# Mutating a nanobody against a phage ABA sandwich domain

The nanobody covers a largely helical surface on its target, the phage ABA sandwich domain-containing protein from the Bacillus cereus group. Aspartates and a lysine form a charged patch there, alongside methionines, leucines and a tryptophan. All structures and binding effects described here are computed, and none has been measured.

Target sequence: MTNREIDNLVAEKILEWDEKDFAMMALLTGTNPDFSPSTRMQDAELIKIKLSDNFTFELNTKGKDKEAIFWSKDTETGFGGSDETEAMAICLAGLKAVGTDLSEVA

Starting nanobody: QVQLQESGGGLVQAGGSLRLSCAVSGIAVSGATTYWYRQAPGKQRELVAIIATFDQTAYADSAKGRFTISRDNTKNTVYLQMDNLKPEDTAVYYCNAHRRRTDYWGQGTQVTVSS

Predicted complex (target, then binder):
Amino acid sequence: MTNREIDNLVAEKILEWDEKDFAMMALLTGTNPDFSPSTRMQDAELIKIKLSDNFTFELNTKGKDKEAIFWSKDTETGFGGSDETEAMAICLAGLKAVGTDLSEVA
Amino acid sequence: QVQLQESGGGLVQAGGSLRLSCAVSGIAVSGATTYWYRQAPGKQRELVAIIATFDQTAYADSAKGRFTISRDNTKNTVYLQMDNLKPEDTAVYYCNAHRRRTDYWGQGTQVTVSS
Repeated sequence: MTNREIDNLVAEKILEWDEKDFAMMALLTGTNPDFSPSTRMQDAELIKIKLSDNFTFELNTKGKDKEAIFWSKDTETGFGGSDETEAMAICLAGLKAVGTDLSEVA
Repeated sequence: QVQLQESGGGLVQAGGSLRLSCAVSGIAVSGATTYWYRQAPGKQRELVAIIATFDQTAYADSAKGRFTISRDNTKNTVYLQMDNLKPEDTAVYYCNAHRRRTDYWGQGTQVTVSS
């Protein structure tokens, strides 16, 4: 999946934008909305803020990779994502934590 | 019942400022995207500003640098601060809250900018 595909999934699945929200934001900001959580840490931090009511957050470094984990406060289940960058790792972990199946989005 | 009430409009001289408020009941503004639109007589309604969940904002070119949209979650209110107003800004301003494919509209507030 491309960075833009991940960014759009974060907006939809985590921030709960619907088709109108995407269309109106694109109308004012151009064809490439200025929201890039997969590459920009300030945008990735919104994922941590949005999920903080129900999850705790953990970041680990494993070799060249960053591993982000959202731990459910209710079930103590961990949802992890790994990437060379922290921003993308947070996106992948966050999407898993809200139930997004990343294996079928190619 | 979801209700939106705009206020803060009025008559102002060019170069002046107004702050519009959109007071919302029935839903939390923190979970919705709020839009400000305006419509001048004989013209199509146009989008002015957006504040999405978690404070992502966008502005029409005509508003950039002069207007600021903001949100106060404790008062459940969205604001449009309008500075350096021009006669071309004269319009009825509407707030629209959007959540879960549903739109809620206020009645509008008149802004009149005289030269």

Numbering is sequential along each chain, with no antibody scheme applied.

At the start, the binder's CDR1 loop hydrogen-bonds to target Asp21, while CDR3 engages target Asp18 and Lys20. CDR2 lies across the nonpolar surface, including target Leu15, Trp17, Met24, Met25 and Leu28, and the binder's framework residue Leu47 also touches Met24 and Leu28. Each design is built on, and compared with, the best one so far, called the baseline.

## 1. Thr33→Ser

The Thr33→Ser mutant is predicted to bind about as well as the baseline. In CDR1, threonine hydrogen-bonds to target Asp21 and rests against it. Serine keeps only the hydrogen bond, suggesting that threonine's methyl group adds little. The baseline retains Thr33.

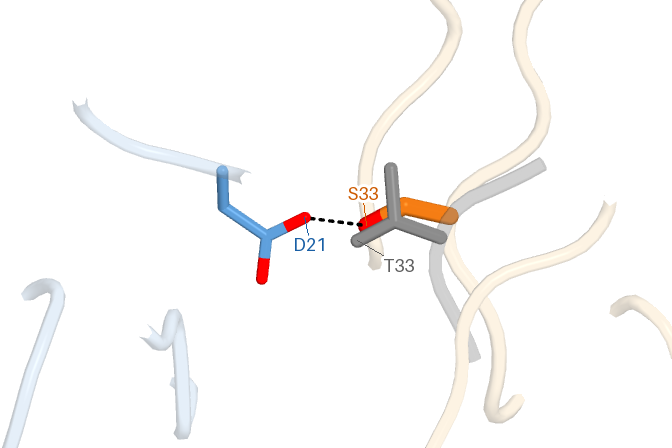
Thr33→Ser beside target Asp21, with the old side chain gray, the new one orange and the target residue blue. Here and below, any dashes link polar atoms that lie close in one sampled model; the text goes by what most predictions agree on, which may be fewer bonds.

## 2. Ala58→Arg/Asn96→Trp/His98→Lys

Compared with the baseline, the binder carrying Ala58→Arg/Asn96→Trp/His98→Lys shows a large loss of predicted affinity. Originally, Ala58 in CDR2 touches target Met25 and Leu28, while Asn96 and His98 in CDR3 hydrogen-bond to target Lys20 and Asp18, respectively. The mutant cannot be placed reliably, so its contacts are unknown, and no single mutation can be blamed.

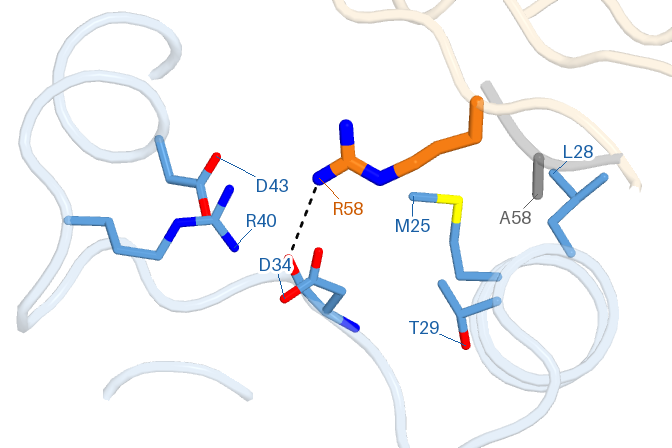
Ala58→Arg with target Met25, Leu28, Thr29 and Asp34.

## 3. Ile50→Trp

Against the baseline, Ile50→Trp is predicted to make a poorer binder. Ile50 in CDR2 sits among target Met24, Met25 and Leu28. Tryptophan is also hydrophobic but may be too bulky here, although the mutant's position is too uncertain to show this.

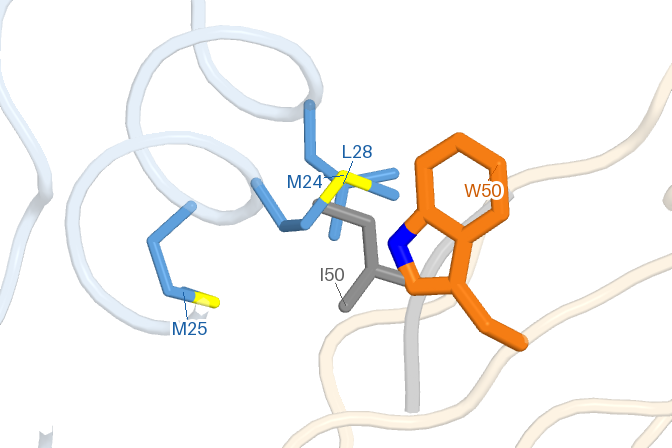
Ile50→Trp with target Met24, Met25 and Leu28.

## 4. Ala52→Phe/Gln56→Ile

The Ala52→Phe/Gln56→Ile mutant is expected to bind much as the baseline does. Both CDR2 positions keep touching target Trp17. Phe52 also reaches target Asp21 and Met25, and Ile56 reaches target Phe35 and Leu46. However, binder Thr53 loses its hydrogen bond to the backbone of target Leu15, and binder Ile50 leaves Met25. Gains and losses may cancel, and the pair is not adopted.

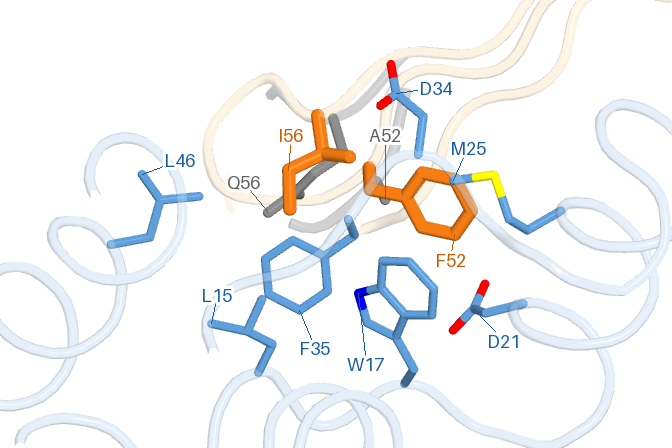
Ala52→Phe/Gln56→Ile with target Trp17, Asp21, Met25, Phe35 and Leu46.

## 5. Thr33→Asn/His98→Gly/Arg101→Tyr

Relative to the baseline, Thr33→Asn/His98→Gly/Arg101→Tyr brings a steep fall in predicted affinity. The original residues all hydrogen-bond to target aspartates: Thr33 to Asp21, and His98 and the Arg101 backbone to Asp18. Glycine cannot replace the histidine side chain, which is a plausible cost, but there is no dependable model of the new contacts.

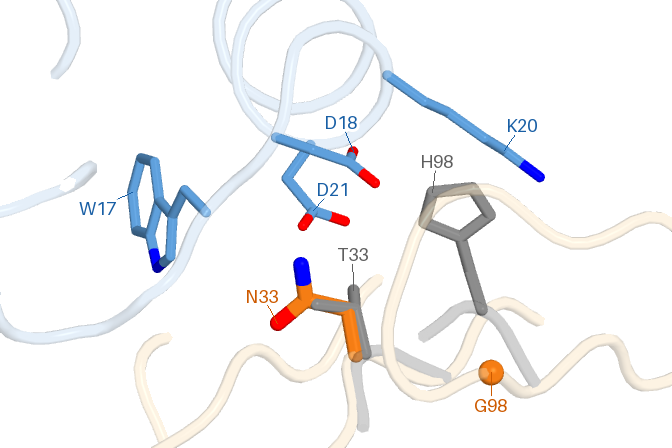
His98→Gly and Thr33→Asn, laid onto the baseline's pose, with target Trp17, Asp18, Lys20 and Asp21.

## 6. Thr53→Arg/Thr57→Gly/Arg100→Thr

Thr53→Arg/Thr57→Gly/Arg100→Thr is predicted to leave the nanobody a weaker binder than the baseline. Beforehand, Thr53 hydrogen-bonds to the backbone of target Leu15, Thr57 grazes target Met25, and Arg100 has no consistent partner. The mutant's placement is uncertain, so contacts cannot explain the decline.

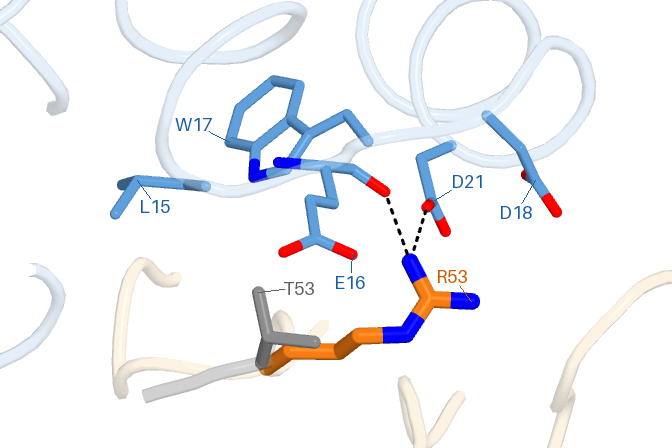
Thr53→Arg with target Leu15, Glu16 and Trp17.

## 7. Thr53→Gln/Gln56→Ile

The Thr53→Gln/Gln56→Ile mutant is predicted to bind far more avidly than the baseline. The longer Gln53 keeps the hydrogen bond to the backbone of target Leu15 and adds one to target Lys50. Ile56 retains contact with target Trp17 and gains target Phe35, placing a nonpolar side chain against aromatic rings. Either mutation or both may be responsible, and this design becomes the baseline.

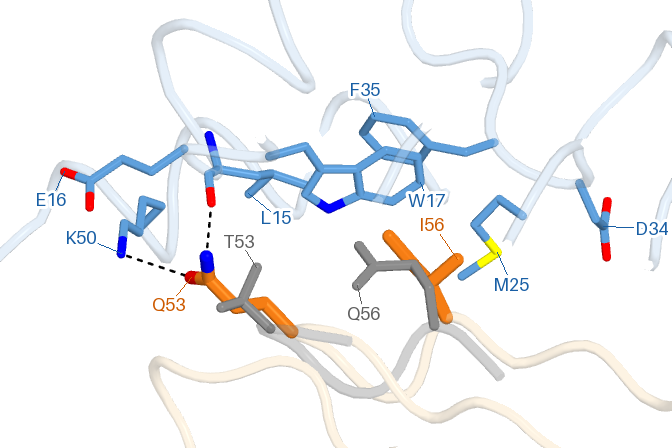
Thr53→Gln/Gln56→Ile with target Leu15, Trp17, Phe35 and Lys50.

## 8. Tyr35→Ser

In comparison to the baseline, the binder carrying Tyr35→Ser shows a large loss of computed affinity. Tyr35 in CDR1 lies against target Lys20 and Met24 and hydrogen-bonds to target Asp21. Serine only brushes Met24, and binder Asn96 also loses its bond to Lys20. Tyrosine's ring apparently supplies both packing and the reach its hydroxyl needs.

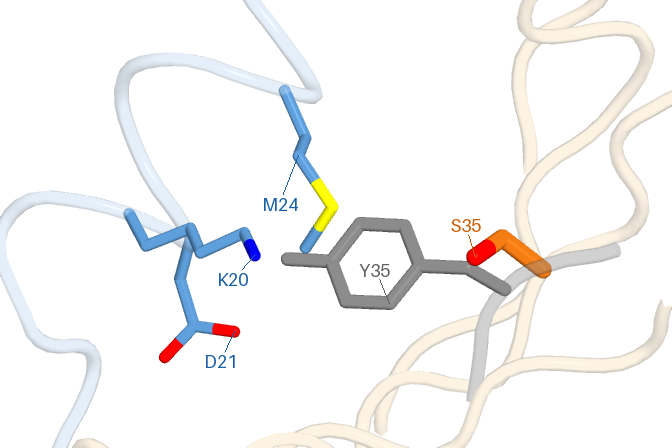
Tyr35→Ser with target Lys20, Asp21 and Met24.

## 9. Gln53→Asn/Ile56→Val/Arg101→Tyr

Against the baseline, Gln53→Asn/Ile56→Val/Arg101→Tyr is predicted to give a much poorer binder. The CDR2 mutations preserve chemistry but shorten the side chains that reach target Leu15 and Lys50, and Trp17 and Phe35. Lost reach is only a possible cause, since Arg101, beside target Asp18, changes too and the mutant has no reliable pose.

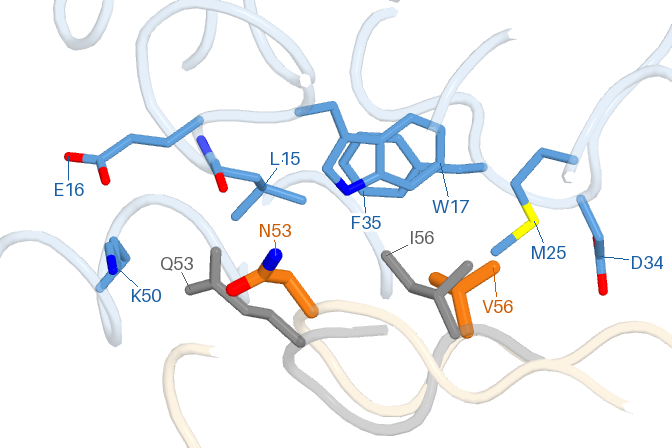
Gln53→Asn and Ile56→Val, laid onto the baseline's pose, with target Leu15, Trp17, Phe35 and Lys50.

## 10. Tyr59→Phe/Asp103→Asn

The Tyr59→Phe/Asp103→Asn mutant is expected to bind less avidly than the baseline. Binder position 59 skims target Leu28 with either ring. In CDR3, Asp103 forms a salt bridge with target Lys20, which neutral asparagine replaces with a hydrogen bond. The missing charge is the likelier cause.

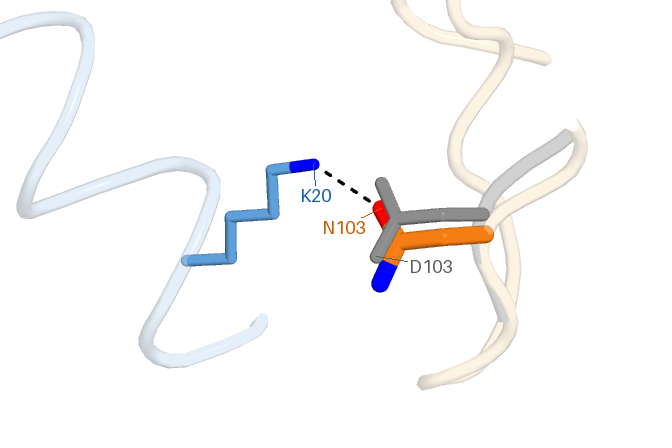
Asp103→Asn with target Lys20.

## 11. Ile50→Leu/Tyr59→His/Arg101→Tyr

Compared with the baseline, the binder carrying Ile50→Leu/Tyr59→His/Arg101→Tyr loses predicted affinity. Leu50 still meets target Met24, Met25 and Leu28, His59 still grazes Leu28, and Tyr101 keeps the packing and backbone hydrogen bond with target Asp18. These unchanged contacts do not explain the loss.

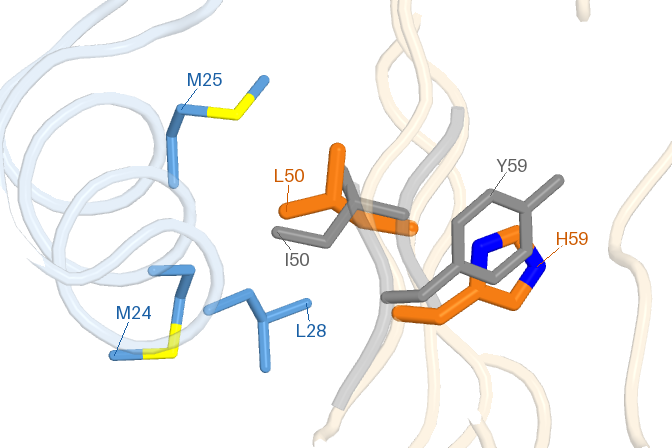
Ile50→Leu and Tyr59→His with target Met24, Met25 and Leu28.

## 12. Thr33→Asn/Gln53→Arg/Ile56→Arg

Thr33→Asn/Gln53→Arg/Ile56→Arg is predicted to leave the binder far weaker than the baseline. Asn33 still bonds to target Asp21. Arg53 holds the backbone of target Leu15 but loses the bond to target Lys50, whose charge it shares. Arg56 trades target Trp17 and Phe35 for a salt bridge with target Asp43, which seems insufficient to repay these losses.

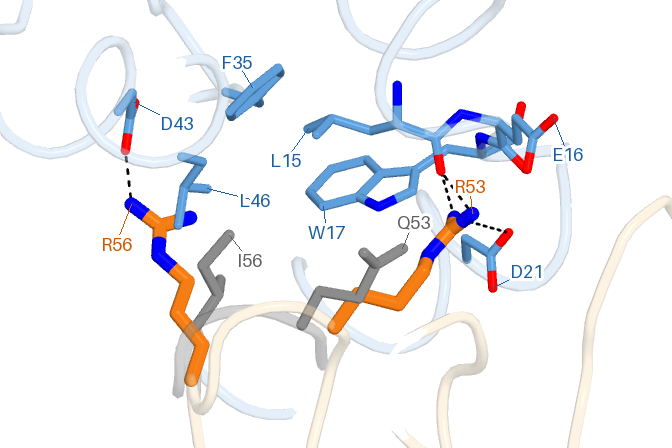
Gln53→Arg and Ile56→Arg with target Leu15, Glu16, Trp17, Phe35 and Asp43.

## 13. Ile50→Phe/Ala58→Lys

The Ile50→Phe/Ala58→Lys mutant is predicted to bind far less avidly than the baseline. Phe50 keeps isoleucine's partners, and Lys58 adds contacts with target Met25 and Thr29 and a salt bridge to target Asp34. Elsewhere, binder Tyr35 loses its bond to target Asp21, and binder Ala52 and Ile56 leave target Trp17. The added bulk may push the surfaces out of alignment.

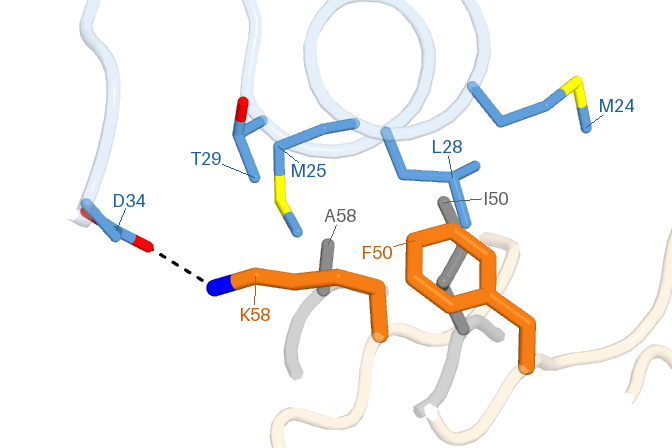
Ile50→Phe/Ala58→Lys with target Met24, Met25, Leu28, Thr29 and Asp34.

## 14. Thr33→Ser/Ala52→Phe/Thr57→Ile

Relative to the baseline, the binder carrying Thr33→Ser/Ala52→Phe/Thr57→Ile shows a gain in predicted affinity. Ser33 keeps the bond to target Asp21, and position 57 remains without a lasting contact. Where alanine touches only target Trp17, Phe52 also covers target Asp21 and Met25.

Phe52 is thus a plausible contributor, though it is not tested alone. Design 4 includes it without a gain, but there Thr53 loses its hydrogen bond, whereas here Gln53 keeps its bonds. All three mutations enter the baseline.

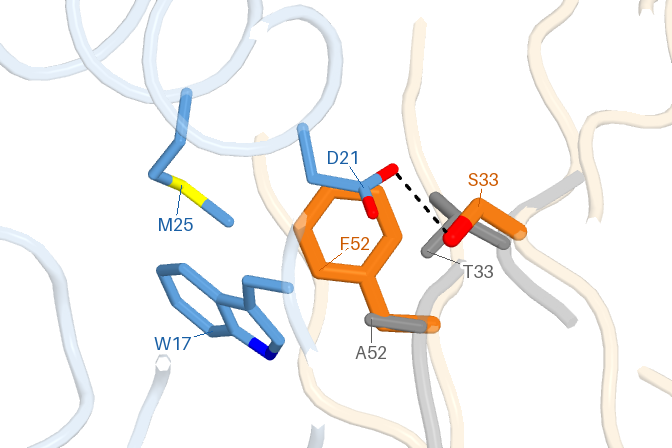
Ala52→Phe and Thr33→Ser with target Trp17, Asp21 and Met25.

## 15. Ser33→Asn

Against the baseline, Ser33→Asn is predicted to leave binding essentially unchanged. Asparagine also hydrogen-bonds to target Asp21, which may be all this position needs. Binder Gln53 loses its bonds to target Leu15 and Lys50 without an evident penalty, a caution against reading too much into individual bonds. Ser33 stays.

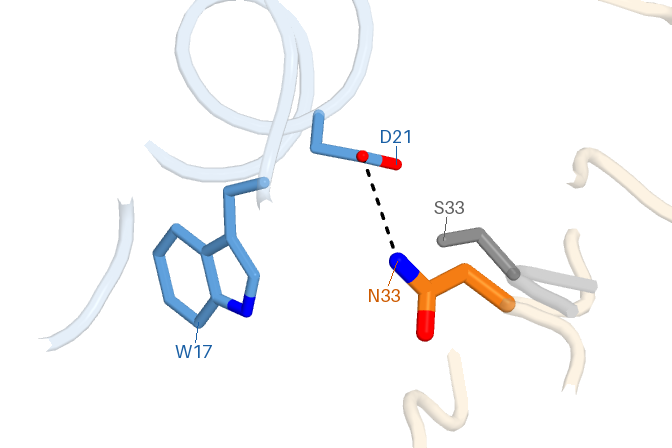
Ser33→Asn with target Trp17 and Asp21.

## 16. Phe52→Glu/Phe54→Tyr

The Phe52→Glu/Phe54→Tyr mutant is expected to bind much less avidly than the baseline. Glu52 gains a hydrogen bond to target Trp17 but loses contact with target Asp21, which may repel it. Tyr54 keeps target Leu15 and Lys50 but loses Leu46 and Ile49, and binder Gln53 no longer bonds to Lys50. Added polarity probably suits one or both sites poorly.

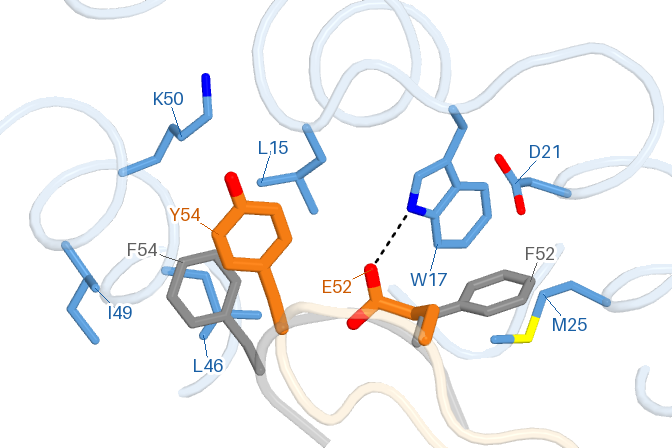
Phe52→Glu/Phe54→Tyr with target Leu15, Trp17, Asp21, Leu46, Ile49 and Lys50.

## 17. Gly31→Ile

In comparison to the baseline, the binder carrying Gly31→Ile gains predicted affinity. Neither residue at this CDR1 position touches the target consistently, but binder Arg99 in CDR3 acquires a salt bridge with target Glu16. Replacing a flexible glycine may act indirectly, by settling the loops. Ile31 joins the baseline.

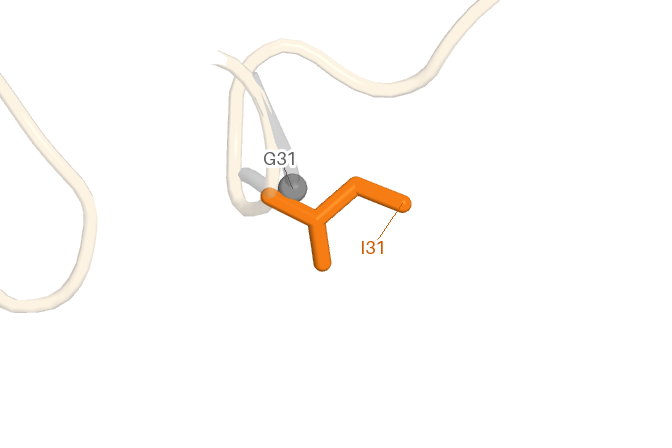
Gly31→Ile, with no target residue near enough to be drawn.

## 18. Phe54→Leu

Phe54→Leu is predicted to leave the binder about as strong as the baseline. Leucine keeps target Leu46 and Lys50 but gives up Leu15 and Ile49, while binder Ile56 picks up Leu46. A nonpolar side chain without a ring appears sufficient here. The baseline keeps Phe54.

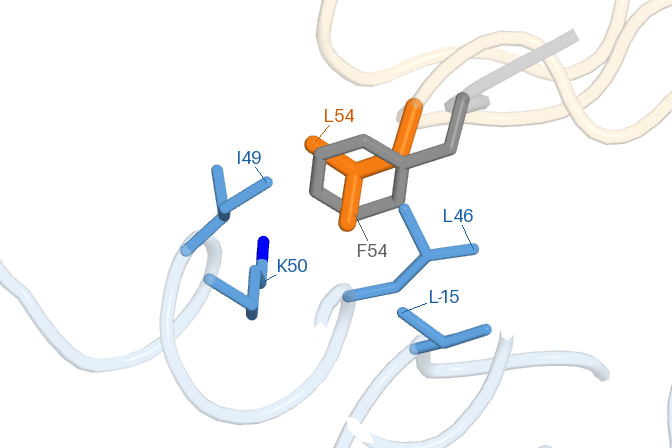
Phe54→Leu with target Leu15, Leu46, Ile49 and Lys50.

## 19. Ala58→Gly/Asp103→Gly

The Ala58→Gly/Asp103→Gly mutant is predicted to bind far less avidly than the baseline. Alanine's packing against target Met25 and Leu28 shrinks to a faint touch on Leu28, and Gly103 loses the salt bridge and packing with target Lys20. Binder Leu47 also leaves target Leu27. Both missing side chains may matter, as may the extra flexibility.

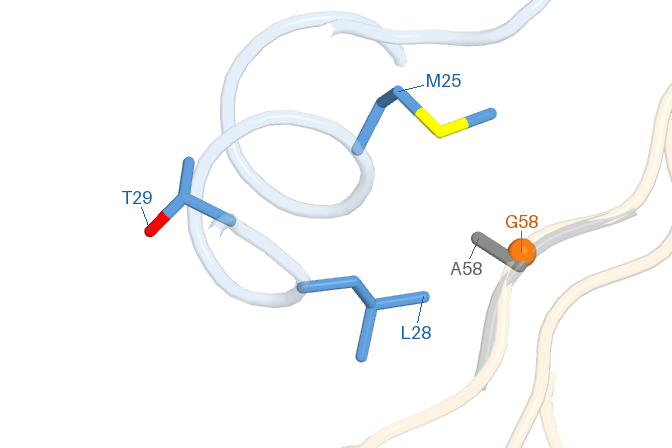
Ala58→Gly with target Met25, Leu28 and Thr29.

## The best design and what the target wants

Design 17 is the best overall and is predicted to bind far more strongly than the starting nanobody. It carries Gly31→Ile/Thr33→Ser/Ala52→Phe/Thr53→Gln/Gln56→Ile/Thr57→Ile.

Final sequence: QVQLQESGGGLVQAGGSLRLSCAVSGIAVSIASTYWYRQAPGKQRELVAIIFQFDIIAYADSAKGRFTISRDNTKNTVYLQMDNLKPEDTAVYYCNAHRRRTDYWGQGTQVTVSS

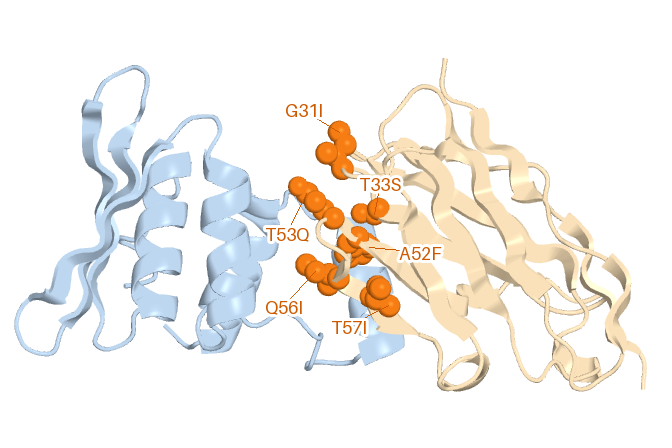
The final complex, with the target pale blue, the binder pale orange and the side chains that differ from the start as orange spheres.

Over the target's nonpolar surface, the predictions favor hydrophobic CDR2 side chains of suitable size. Binder Phe52 and Ile56 cover target Trp17, Met25 and Phe35, while phenylalanine or leucine at position 54 meets target Leu46 and Lys50. Binder Leu47, Ile50 and the small Ala58 cover the helix around target Leu28. Among these CDR2 residues, polar Gln53 reaches target Lys50.

At the charged patch, they favor Tyr35 and a small hydrogen-bonding residue at binder position 33 (serine, threonine or asparagine) facing target Asp21. Target Lys20 is best served by the binder's negative Asp103 together with Asn96, and target Asp18 by binder His98 and Arg101. In the final model, CDR3 arginines also pair with target Glu16 and Glu19. Away from direct contact, isoleucine is favored over glycine at binder position 31.

The predictions argue against serine at binder position 35 and tryptophan at 50. Less certainly, because these mutations come in combinations, they argue against charged residues at 52, 53, 56 or 58 and against removing the charge at 103. A new salt bridge is not favored when it comes at the cost of packing around target Trp17.